# Recognition of a carrier domain by a nanobody

The target was a carrier domain-containing protein from Streptomycetaceae.

Target sequence: MSAITIDATAEAKVRDILANSLDLDGEELTRTGLFVDEYGADSLCAIEMLSALEVAFGVTIEQDELENMVHFEAVLEVLSRAESR

Starting nanobody, numbered sequentially along its chain: QVQLQESGGGLVQPGGSLRLSCAASGFTFYVYFMSWVRQAPEKGLEWVSTISSGGSITYYKDSVKGRFTVSRDNAKNTLYLQMNSLKPEDAAQYYCARGSVWDPVFSAEGLGLRGQGTQVTVSS

Modelled complex:
């Protein structure tokens, strides 16, 4: 199994998924803004993000990666090391 | 390894003030909720205050609201508790605890003791 490549198209797809999970209504998703402090995210939101990314990219993300998914750039890093299913 | 080291306790009169510090190392401090808990002799642990990873959201036990202020300096990996208007009922051993990344909840397992805590004594 090989990790996926995060190009500009994949990054845009991730941004859309995260914005939807964070229920961003016109707010911009910054690269390093903490999801908890900036957007009020909680653990349910984090699980939703992980699940949505798994479906969209056909990957498996270990649940212990939730603690590493704290902002947009960190999510990209987690995704870059996730394995295809 | 996770290490938390509390300091700043002491003896004060009722109405006095103290500022506690908690130095953190061995983990990525800025992504975690952090909490203060306290334990009086022969009592269980009592939650006091919690602060979000970025410091923008704070929570307090009702009995300390308006008197205590939790804060953090993520550049220094340090958690603080400013305690004003201290009462005899605040006397306890104070500990900081690492919470979760996503929620203000702590658990006994998350309370791994990193040091001795710091003693706050309020004399009448």
């Amino acid at each position: 199994m090989s990790a996926i490549t995060i190009d500009a198209t994949a990054e845009a797809k991730v941004r859309d998924i995260l914005a939807n999970s964070l229920d961003l209504d016109g707010e911009e998703l910054t690269r390093t803004g903490l999801f908890v402090d900036e957007y009020g995210a909680d653990s349910l939101c984090a699980i939703e993000m992980l699940s949505a990314l798994e479906v969209a990219f056909g990957v498996t993300i270990e649940q212990d990666e939730l603690e590493n998914m704290v902002h947009f750039e960190a999510v990209l890093e987690v995704l870059s090391r996730a394995e295809s299913r | 390894q996770v290490q938390l080291q509390e300091s700043g306790g002491g003896l004060v009169q009722p109405g006095g003030s103290l500022r506690l510090s908690c130095a953190a190392s061995g983990f990525t401090f800025y992504v975690y909720f952090m909490s203060w808990v306290r334990q009086a002799p022969e009592k269980g642990l009592e939650w006091v205050s919690t602060i979000s990873s970025g410091g923008s959201i704070t929570y307090y036990k009702d009995s300390v609201k308006g008197r205590f202020t939790v804060s953090r300096d993520n550049a220094k990996n340090t958690l603080y508790l400013q305690m004003n208007s201290l009462k005899p009922e605040d006397a306890a051993q104070y500990y900081c605890a690492r919470g979760s990344v996503w929620d203000p909840v702590f658990s006994a397992e998350g309370l791994g003791l990193r040091g001795q805590g710091t003693q706050v004594t309020v004399s009448s």

All structures and binding outcomes described here were computed rather than measured.

## Trial 1: Tyr32→Asn + Phe33→Ile + Ser56→Tyr

These mutations removed two aromatic rings from the binder's CDR1 loop and added one to CDR2. The starting design, the first incumbent, could not be placed reliably on the target, so its contacts were unknown. With the mutations introduced, the prediction was looser binding. The variant's placement was also uncertain, leaving the loss unexplained.

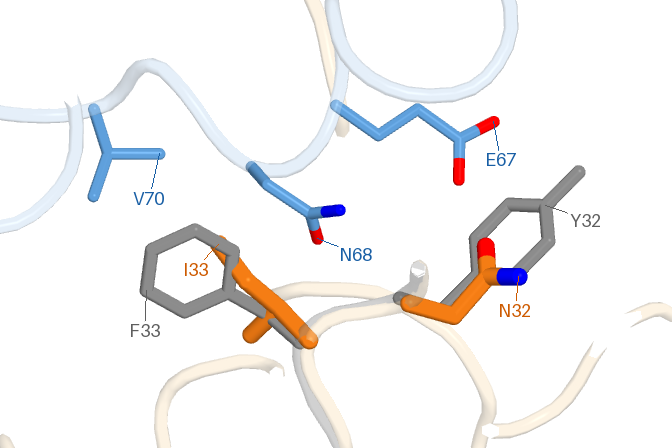
Phe33→Ile and Tyr32→Asn, with the old binder laid onto the new pose, old side chains in gray, new ones in orange and target Glu67, Asn68 and Val70 in blue. Only one of the repeated predictions is pictured each time, with dashes for its possible hydrogen bonds; the text goes by what most predictions agree on, which may be fewer bonds.

## Trial 2: Tyr32→Phe + Trp102→Gly + Asp103→Ile

Removing a hydroxyl from CDR1, together with an indole ring and a negative charge from CDR3, weakened predicted binding. Without a dependable pose, the effects could not be separated.

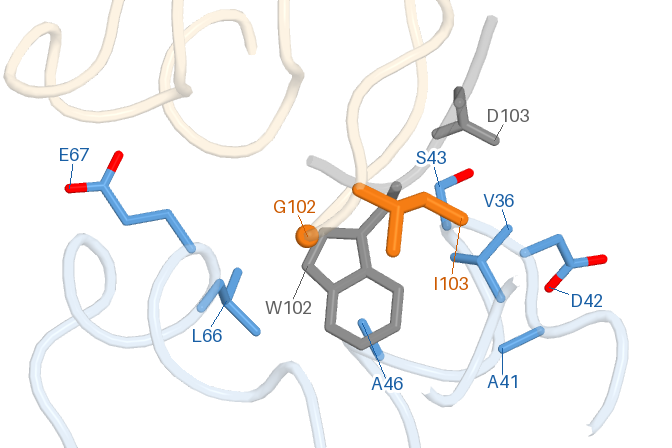
Trp102→Gly and Asp103→Ile, shown with target residues including Val36, Asp42, Ser43 and Leu66.

## Trial 3: Phe33→Trp + Ile57→Thr + Val101→Ile

Side chains grew in CDR1 and CDR3, while position 57 in CDR2 became smaller and more polar. The combination seemed unfavorable to modelled binding, and no trustworthy contacts emerged to show why.

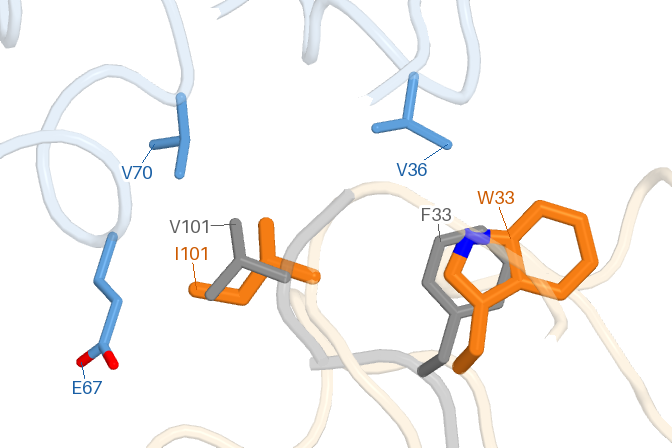
Val101→Ile and Phe33→Trp, shown with target Val36, Glu67 and Val70.

## Trial 4: Ile57→Arg + Val101→Asn + Trp102→Val

CDR2 received a positive charge, while CDR3 gained an amide and lost its indole. Where these mutations were made, computed affinity slipped. The binding geometry remained unresolved.

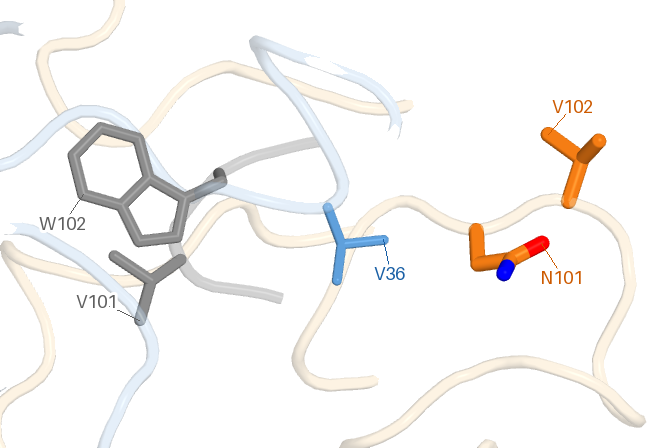
Trp102→Val and Val101→Asn with target Val36, the old binder laid onto the new pose.

## Trial 5: Trp102→Tyr

The CDR3 indole alone was exchanged for a smaller phenol. This variant was predicted to bind worse, which suggested that tryptophan was useful even though its partners could not be assigned.

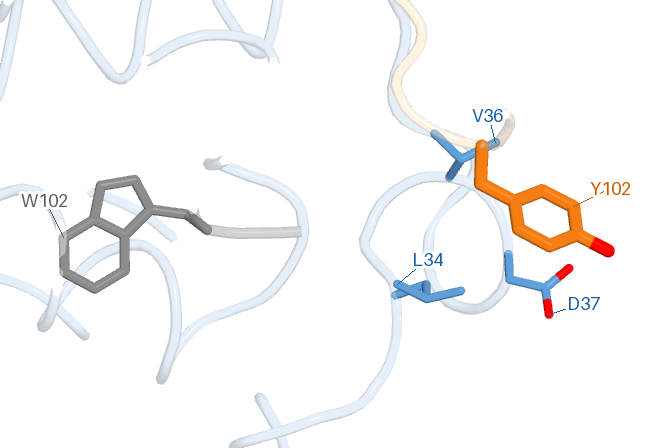
Trp102→Tyr with target Leu34, Val36 and Asp37, the old binder laid onto the new pose.

## Trial 6: Ser56→Asp

A neutral hydroxyl in CDR2 gave way to a carboxylate. Compared with the incumbent, this was predicted to reduce affinity. Repulsion from the acidic target was plausible, but the pose was too uncertain to confirm it.

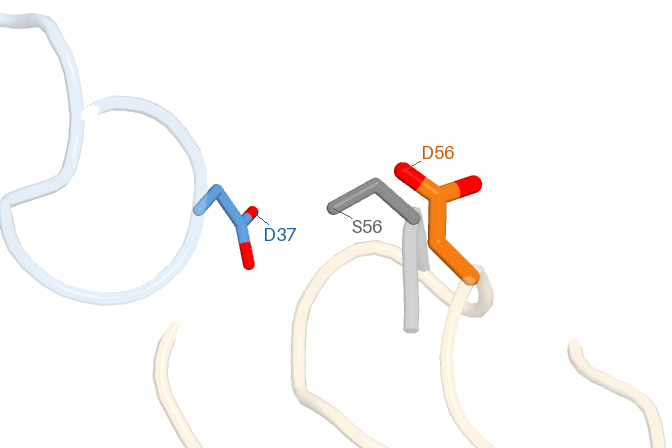
Ser56→Asp, shown with target Asp37.

## Trial 7: Ile57→Arg

When arginine alone replaced this hydrophobic CDR2 residue, predicted binding held roughly steady. Positive charge here brought neither a clear advantage nor a settled pose, and the starting design remained the incumbent.

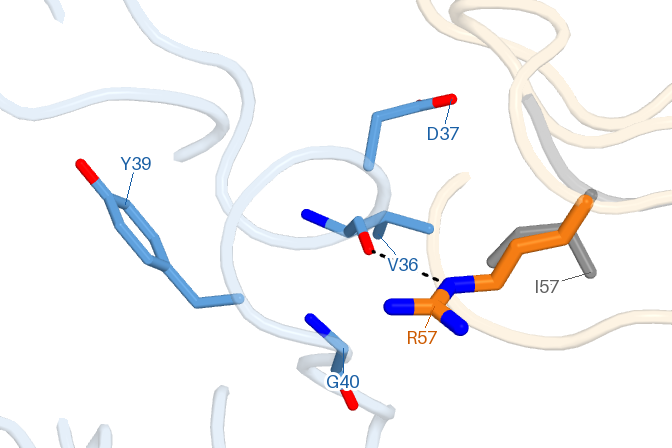
Ile57→Arg, shown with target Val36, Asp37, Tyr39 and Gly40.

## Trial 8: Ser52→Asn

Exchanging a small CDR2 hydroxyl for a bulkier amide weakened modelled binding. Space may have been limited here, although neither design offered reliable contacts to judge by.

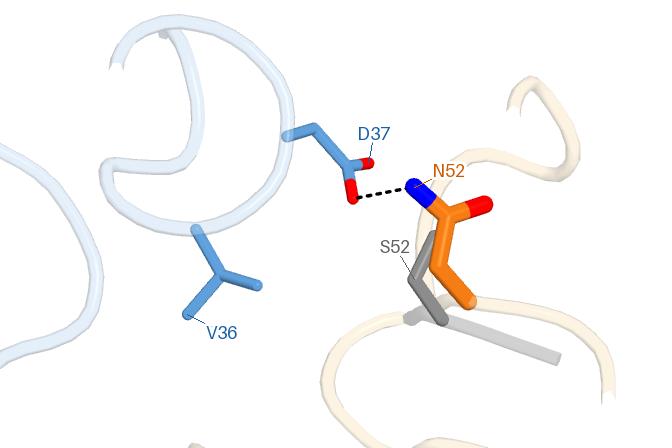
Ser52→Asn, shown with target Val36 and Asp37.

## Trial 9: Val101→Ala

A branched CDR3 side chain, its partners unknown, was trimmed to a methyl group. This appeared favorable to predicted binding, and the variant became the incumbent. The complex now had a well-defined pose, with Ala101 against target Glu67. Valine may have obstructed close approach. Isoleucine and asparagine, both larger than alanine, had appeared in poorer variants, though alongside other mutations.

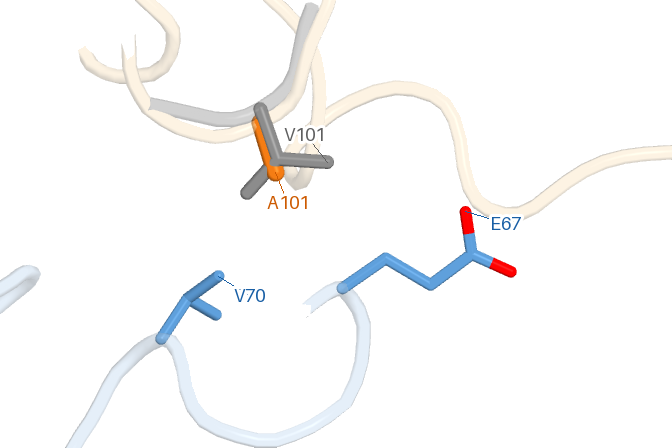
Val101→Ala, shown with target Glu67 and Val70.

## Trial 10: Tyr32→His

In CDR1, Tyr32 lay against the target's helical Glu67 and hydrogen-bonded to it. Where histidine took its place, computed affinity fell sharply, and the pose became uncertain again. The shorter side chain probably could not reproduce the reach of tyrosine's hydroxyl. The earlier asparagine and phenylalanine variants had also lacked that group.

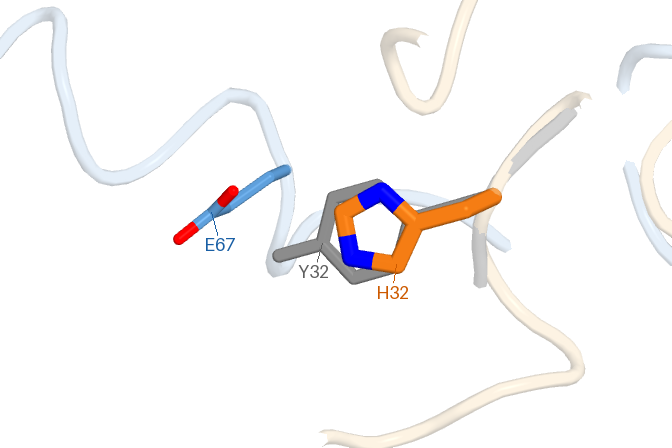
Tyr32→His, shown with target Glu67.

## Trial 11: Ser53→Pro

Ser53 in CDR2 only grazed target Leu34 and Asp37. For the proline variant, the interface was predicted to bind better, and the mutation was kept. Pro53 rested against target Val36. Its nonpolar ring likely suited that hydrophobic side chain, and its restricted backbone may also have steadied the loop.

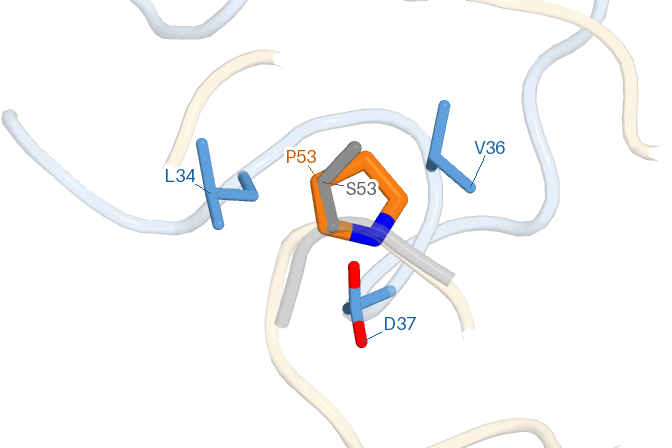
Ser53→Pro, shown with target Leu34, Val36 and Asp37.

## Trial 12: Thr28→Asp + Val31→Ile + Asp103→Glu

In CDR1, Thr28 had no persistent partner, while Val31 touched target Glu67 and Val70. In CDR3, Asp103 hydrogen-bonded to the backbone and side chain of target Ser43, close to the like charge of target Asp42. Compared with the incumbent, the triple mutant was predicted to enhance affinity, and all three mutations were carried forward.

Asp28 still made no lasting contact, and Ile31 kept valine's partners. Glu103 retained the hydrogen bonds and added packing against Ser43, although it remained near Asp42. The longer side chains at 31 and 103 may have filled the interface better, but their contributions were not isolated.

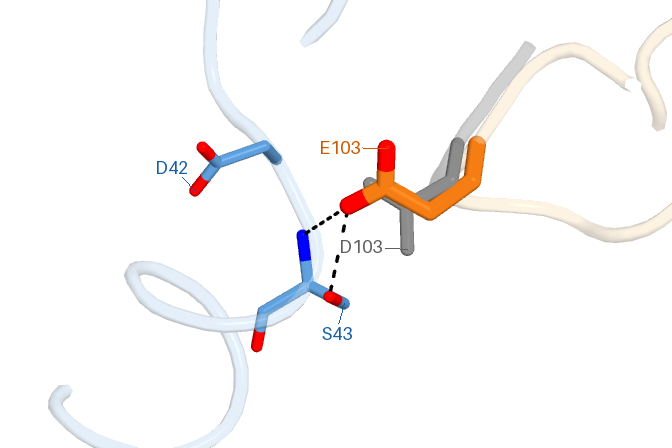
Asp103→Glu, shown with target Asp42 and Ser43.

## Trial 13: Gly54→Tyr + Ser56→Lys + Glu103→His

Binder Gly54 and Ser56 both hydrogen-bonded to target Asp37 through their backbones, with Ser56 adding a side-chain bond and close packing. Binder Glu103 held target Ser43. When all three were replaced, the prediction was much looser binding, and no reliable pose survived. Bulky residues may have disrupted the CDR2 turn around Asp37, though the CDR3 mutation could also have contributed.

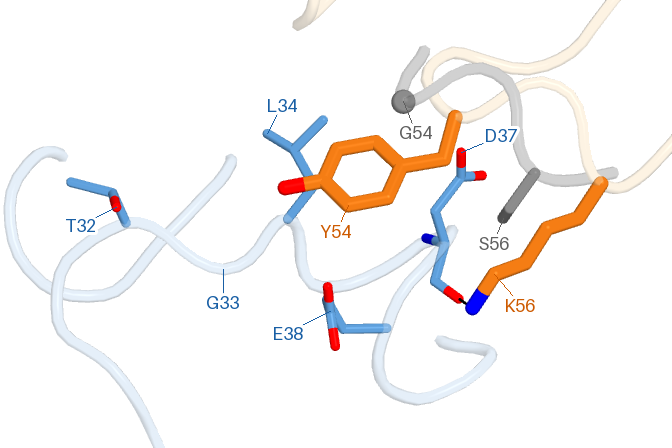
Gly54→Tyr and Ser56→Lys, shown with target residues including Leu34, Asp37 and Glu38.

## Trial 14: Ser56→Gly + Ile57→Lys + Glu103→Gly

Binder Ser56 and Glu103 engaged target Asp37 and Ser43 respectively, whereas Ile57 merely brushed target Val36 and Asp37. Substituting two glycines and a lysine greatly weakened predicted binding.

Gly56 kept only the backbone bond to Asp37, Gly103 had no stable contact, and binder Pro53 came away from Val36. Lys57 bonded to the Val36 backbone, while binder Trp102 gained a backbone-to-backbone bond with Ser43 and contact with target Leu66. These gains apparently could not offset the lost contacts, or perhaps the flexibility that glycine adds.

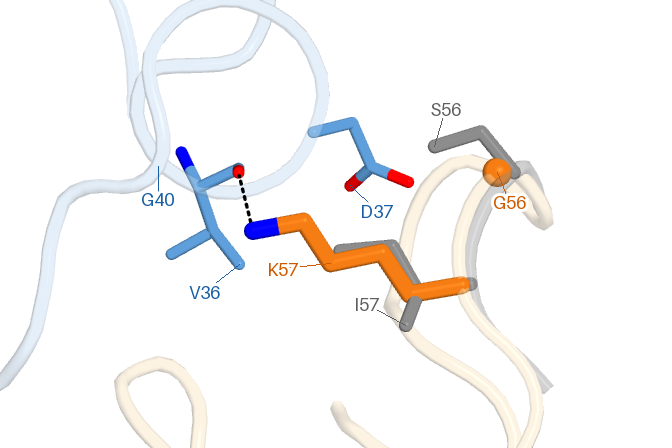
Ile57→Lys and Ser56→Gly, shown with target Val36, Asp37 and Gly40.

## Trial 15: Ile31→Leu

Ile31 in CDR1 lay against target Glu67 and Val70. Its isomer leucine seemed unfavorable to modelled binding. Leu31 kept Val70 but lost Glu67, suggesting that the position of the branch mattered even when size and hydrophobicity were conserved.

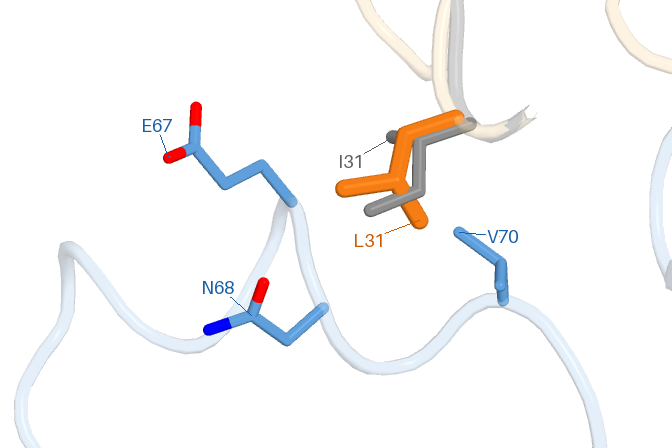
Ile31→Leu, shown with target Glu67, Asn68 and Val70.

## Trial 16: Trp102→Tyr

In the incumbent, Trp102 of CDR3 nestled among target Phe35, Val36, Ala41, Asp42, Ser43, Ala46, Met69 and Val70, and hydrogen-bonded to the backbone of target Leu66. Where tyrosine replaced it, expected affinity slipped, as in trial 5. Tyr102 bonded to the Met69 backbone instead and lost the packing against Phe35, Met69 and Val70. The smaller ring probably left this largely nonpolar pocket underfilled.

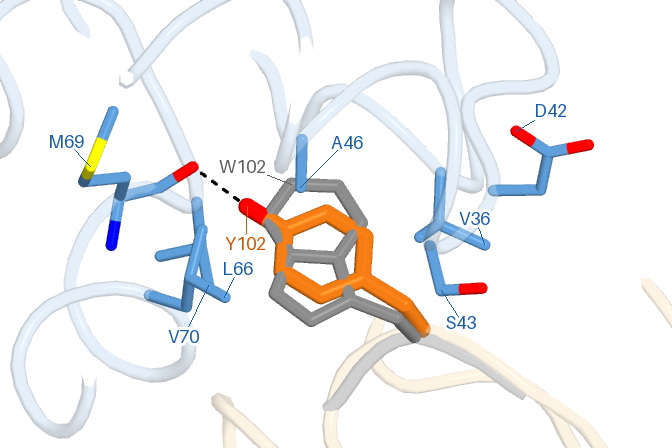
Trp102→Tyr, shown with target residues including Val36, Leu66, Met69 and Val70.

## Trial 17: Ser52→Lys

Ser52 in CDR2 hydrogen-bonded to target Asp37. For the lysine variant, the modelled interface bound worse. Lys52 lay along target Val36 and Asp37 and bonded to the Val36 backbone, without forming a salt bridge, while binder Pro53 lost its contact with Val36. Complementary charge was apparently no substitute for a short, well-placed hydroxyl.

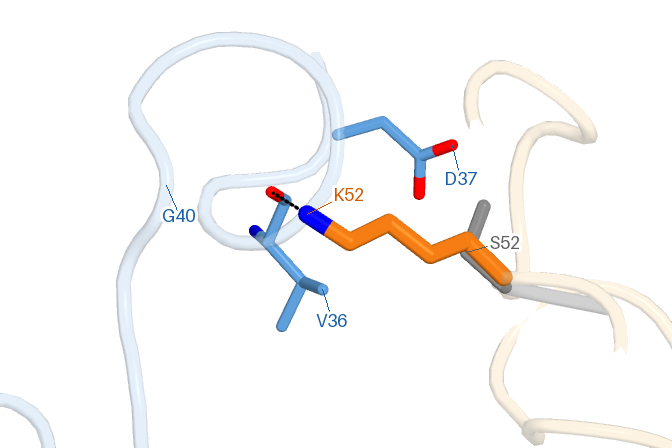
Ser52→Lys, shown with target Val36, Asp37 and Gly40.

## Trial 18: Ser52→Glu

The same serine, a partner of target Asp37, was next replaced by an acid. Compared with the incumbent, this was predicted to reduce affinity severely. Glu52 touched target Val36 and brought its negative charge near Asp37. Binder Gly55 and Ser56 lost their backbone bonds to Asp37, and Pro53 parted from Val36. Asparagine, lysine and glutamate were probably all too large here, with repulsion adding to glutamate's cost.

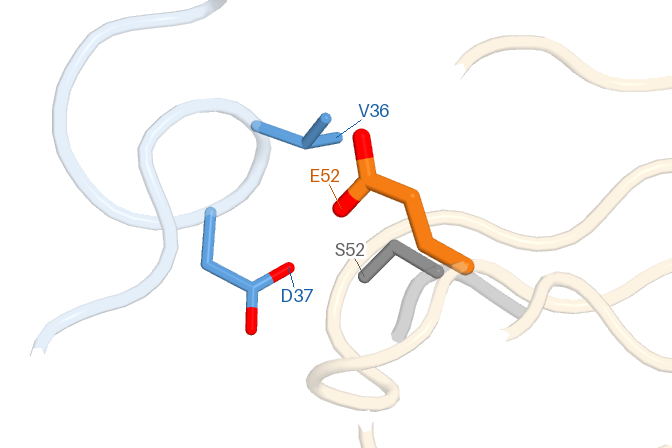
Ser52→Glu, shown with target Val36 and Asp37.

## Trial 19: Gly55→Met

Gly55 in CDR2 made a backbone hydrogen bond to target Asp37. With methionine introduced, the prediction was looser binding. The bond persisted, but binder Pro53 no longer rested on target Val36. Glycine tolerates backbone angles that other residues disfavor, so replacing it may have reshaped the turn.

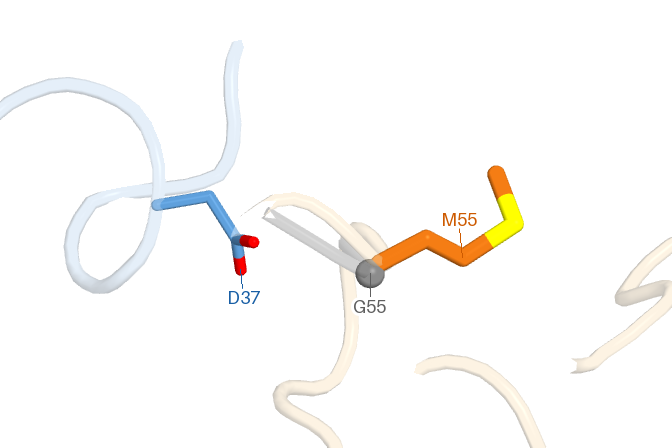
Gly55→Met, shown with target Asp37.

## The final design and the target's preferences

The best design was that of trial 12, carrying Thr28→Asp + Val31→Ile + Ser53→Pro + Val101→Ala + Asp103→Glu. It was predicted to bind far better than the start, with a confidently modelled interface.

Final sequence: QVQLQESGGGLVQPGGSLRLSCAASGFDFYIYFMSWVRQAPEKGLEWVSTISPGGSITYYKDSVKGRFTVSRDNAKNTLYLQMNSLKPEDAAQYYCARGSAWEPVFSAEGLGLRGQGTQVTVSS

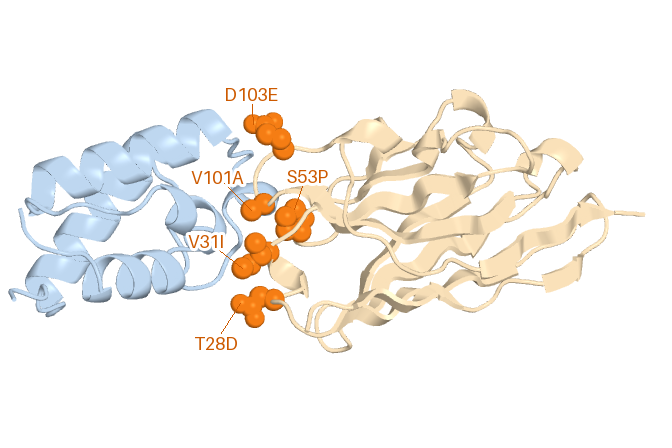
The final complex, with the target in pale blue, the binder in pale orange and side chains that differ from the start as orange spheres.

The predictions favored an interface shared among all three binder loops. In CDR3, they favored tryptophan at 102, filling the pocket and bonding to the target's Leu66 backbone, next to a small alanine at 101. Glutamate at 103 supplied hydrogen bonds to target Ser43 despite nearby Asp42, although that position was never varied alone.

In CDR2, they favored small residues surrounding target Asp37 with hydroxyl and backbone hydrogen bonds: serines at 52 and 56, and glycines at 54 and 55. Proline at 53 covered target Val36, as did Phe33 from CDR1. Elsewhere in CDR1, they preferred tyrosine at 32 to reach target Glu67, and isoleucine over leucine at 31 to span Glu67 and Val70, while Tyr30 lay against target Leu34.

The predictions disfavored a smaller ring at 102, loss of the tyrosine at 32, and bulk or negative charge in the turn around Asp37. Although the target was acidic, no variant with an added lysine or arginine improved computed binding, which suggested that shape and hydrogen-bond geometry counted for more than opposite charge.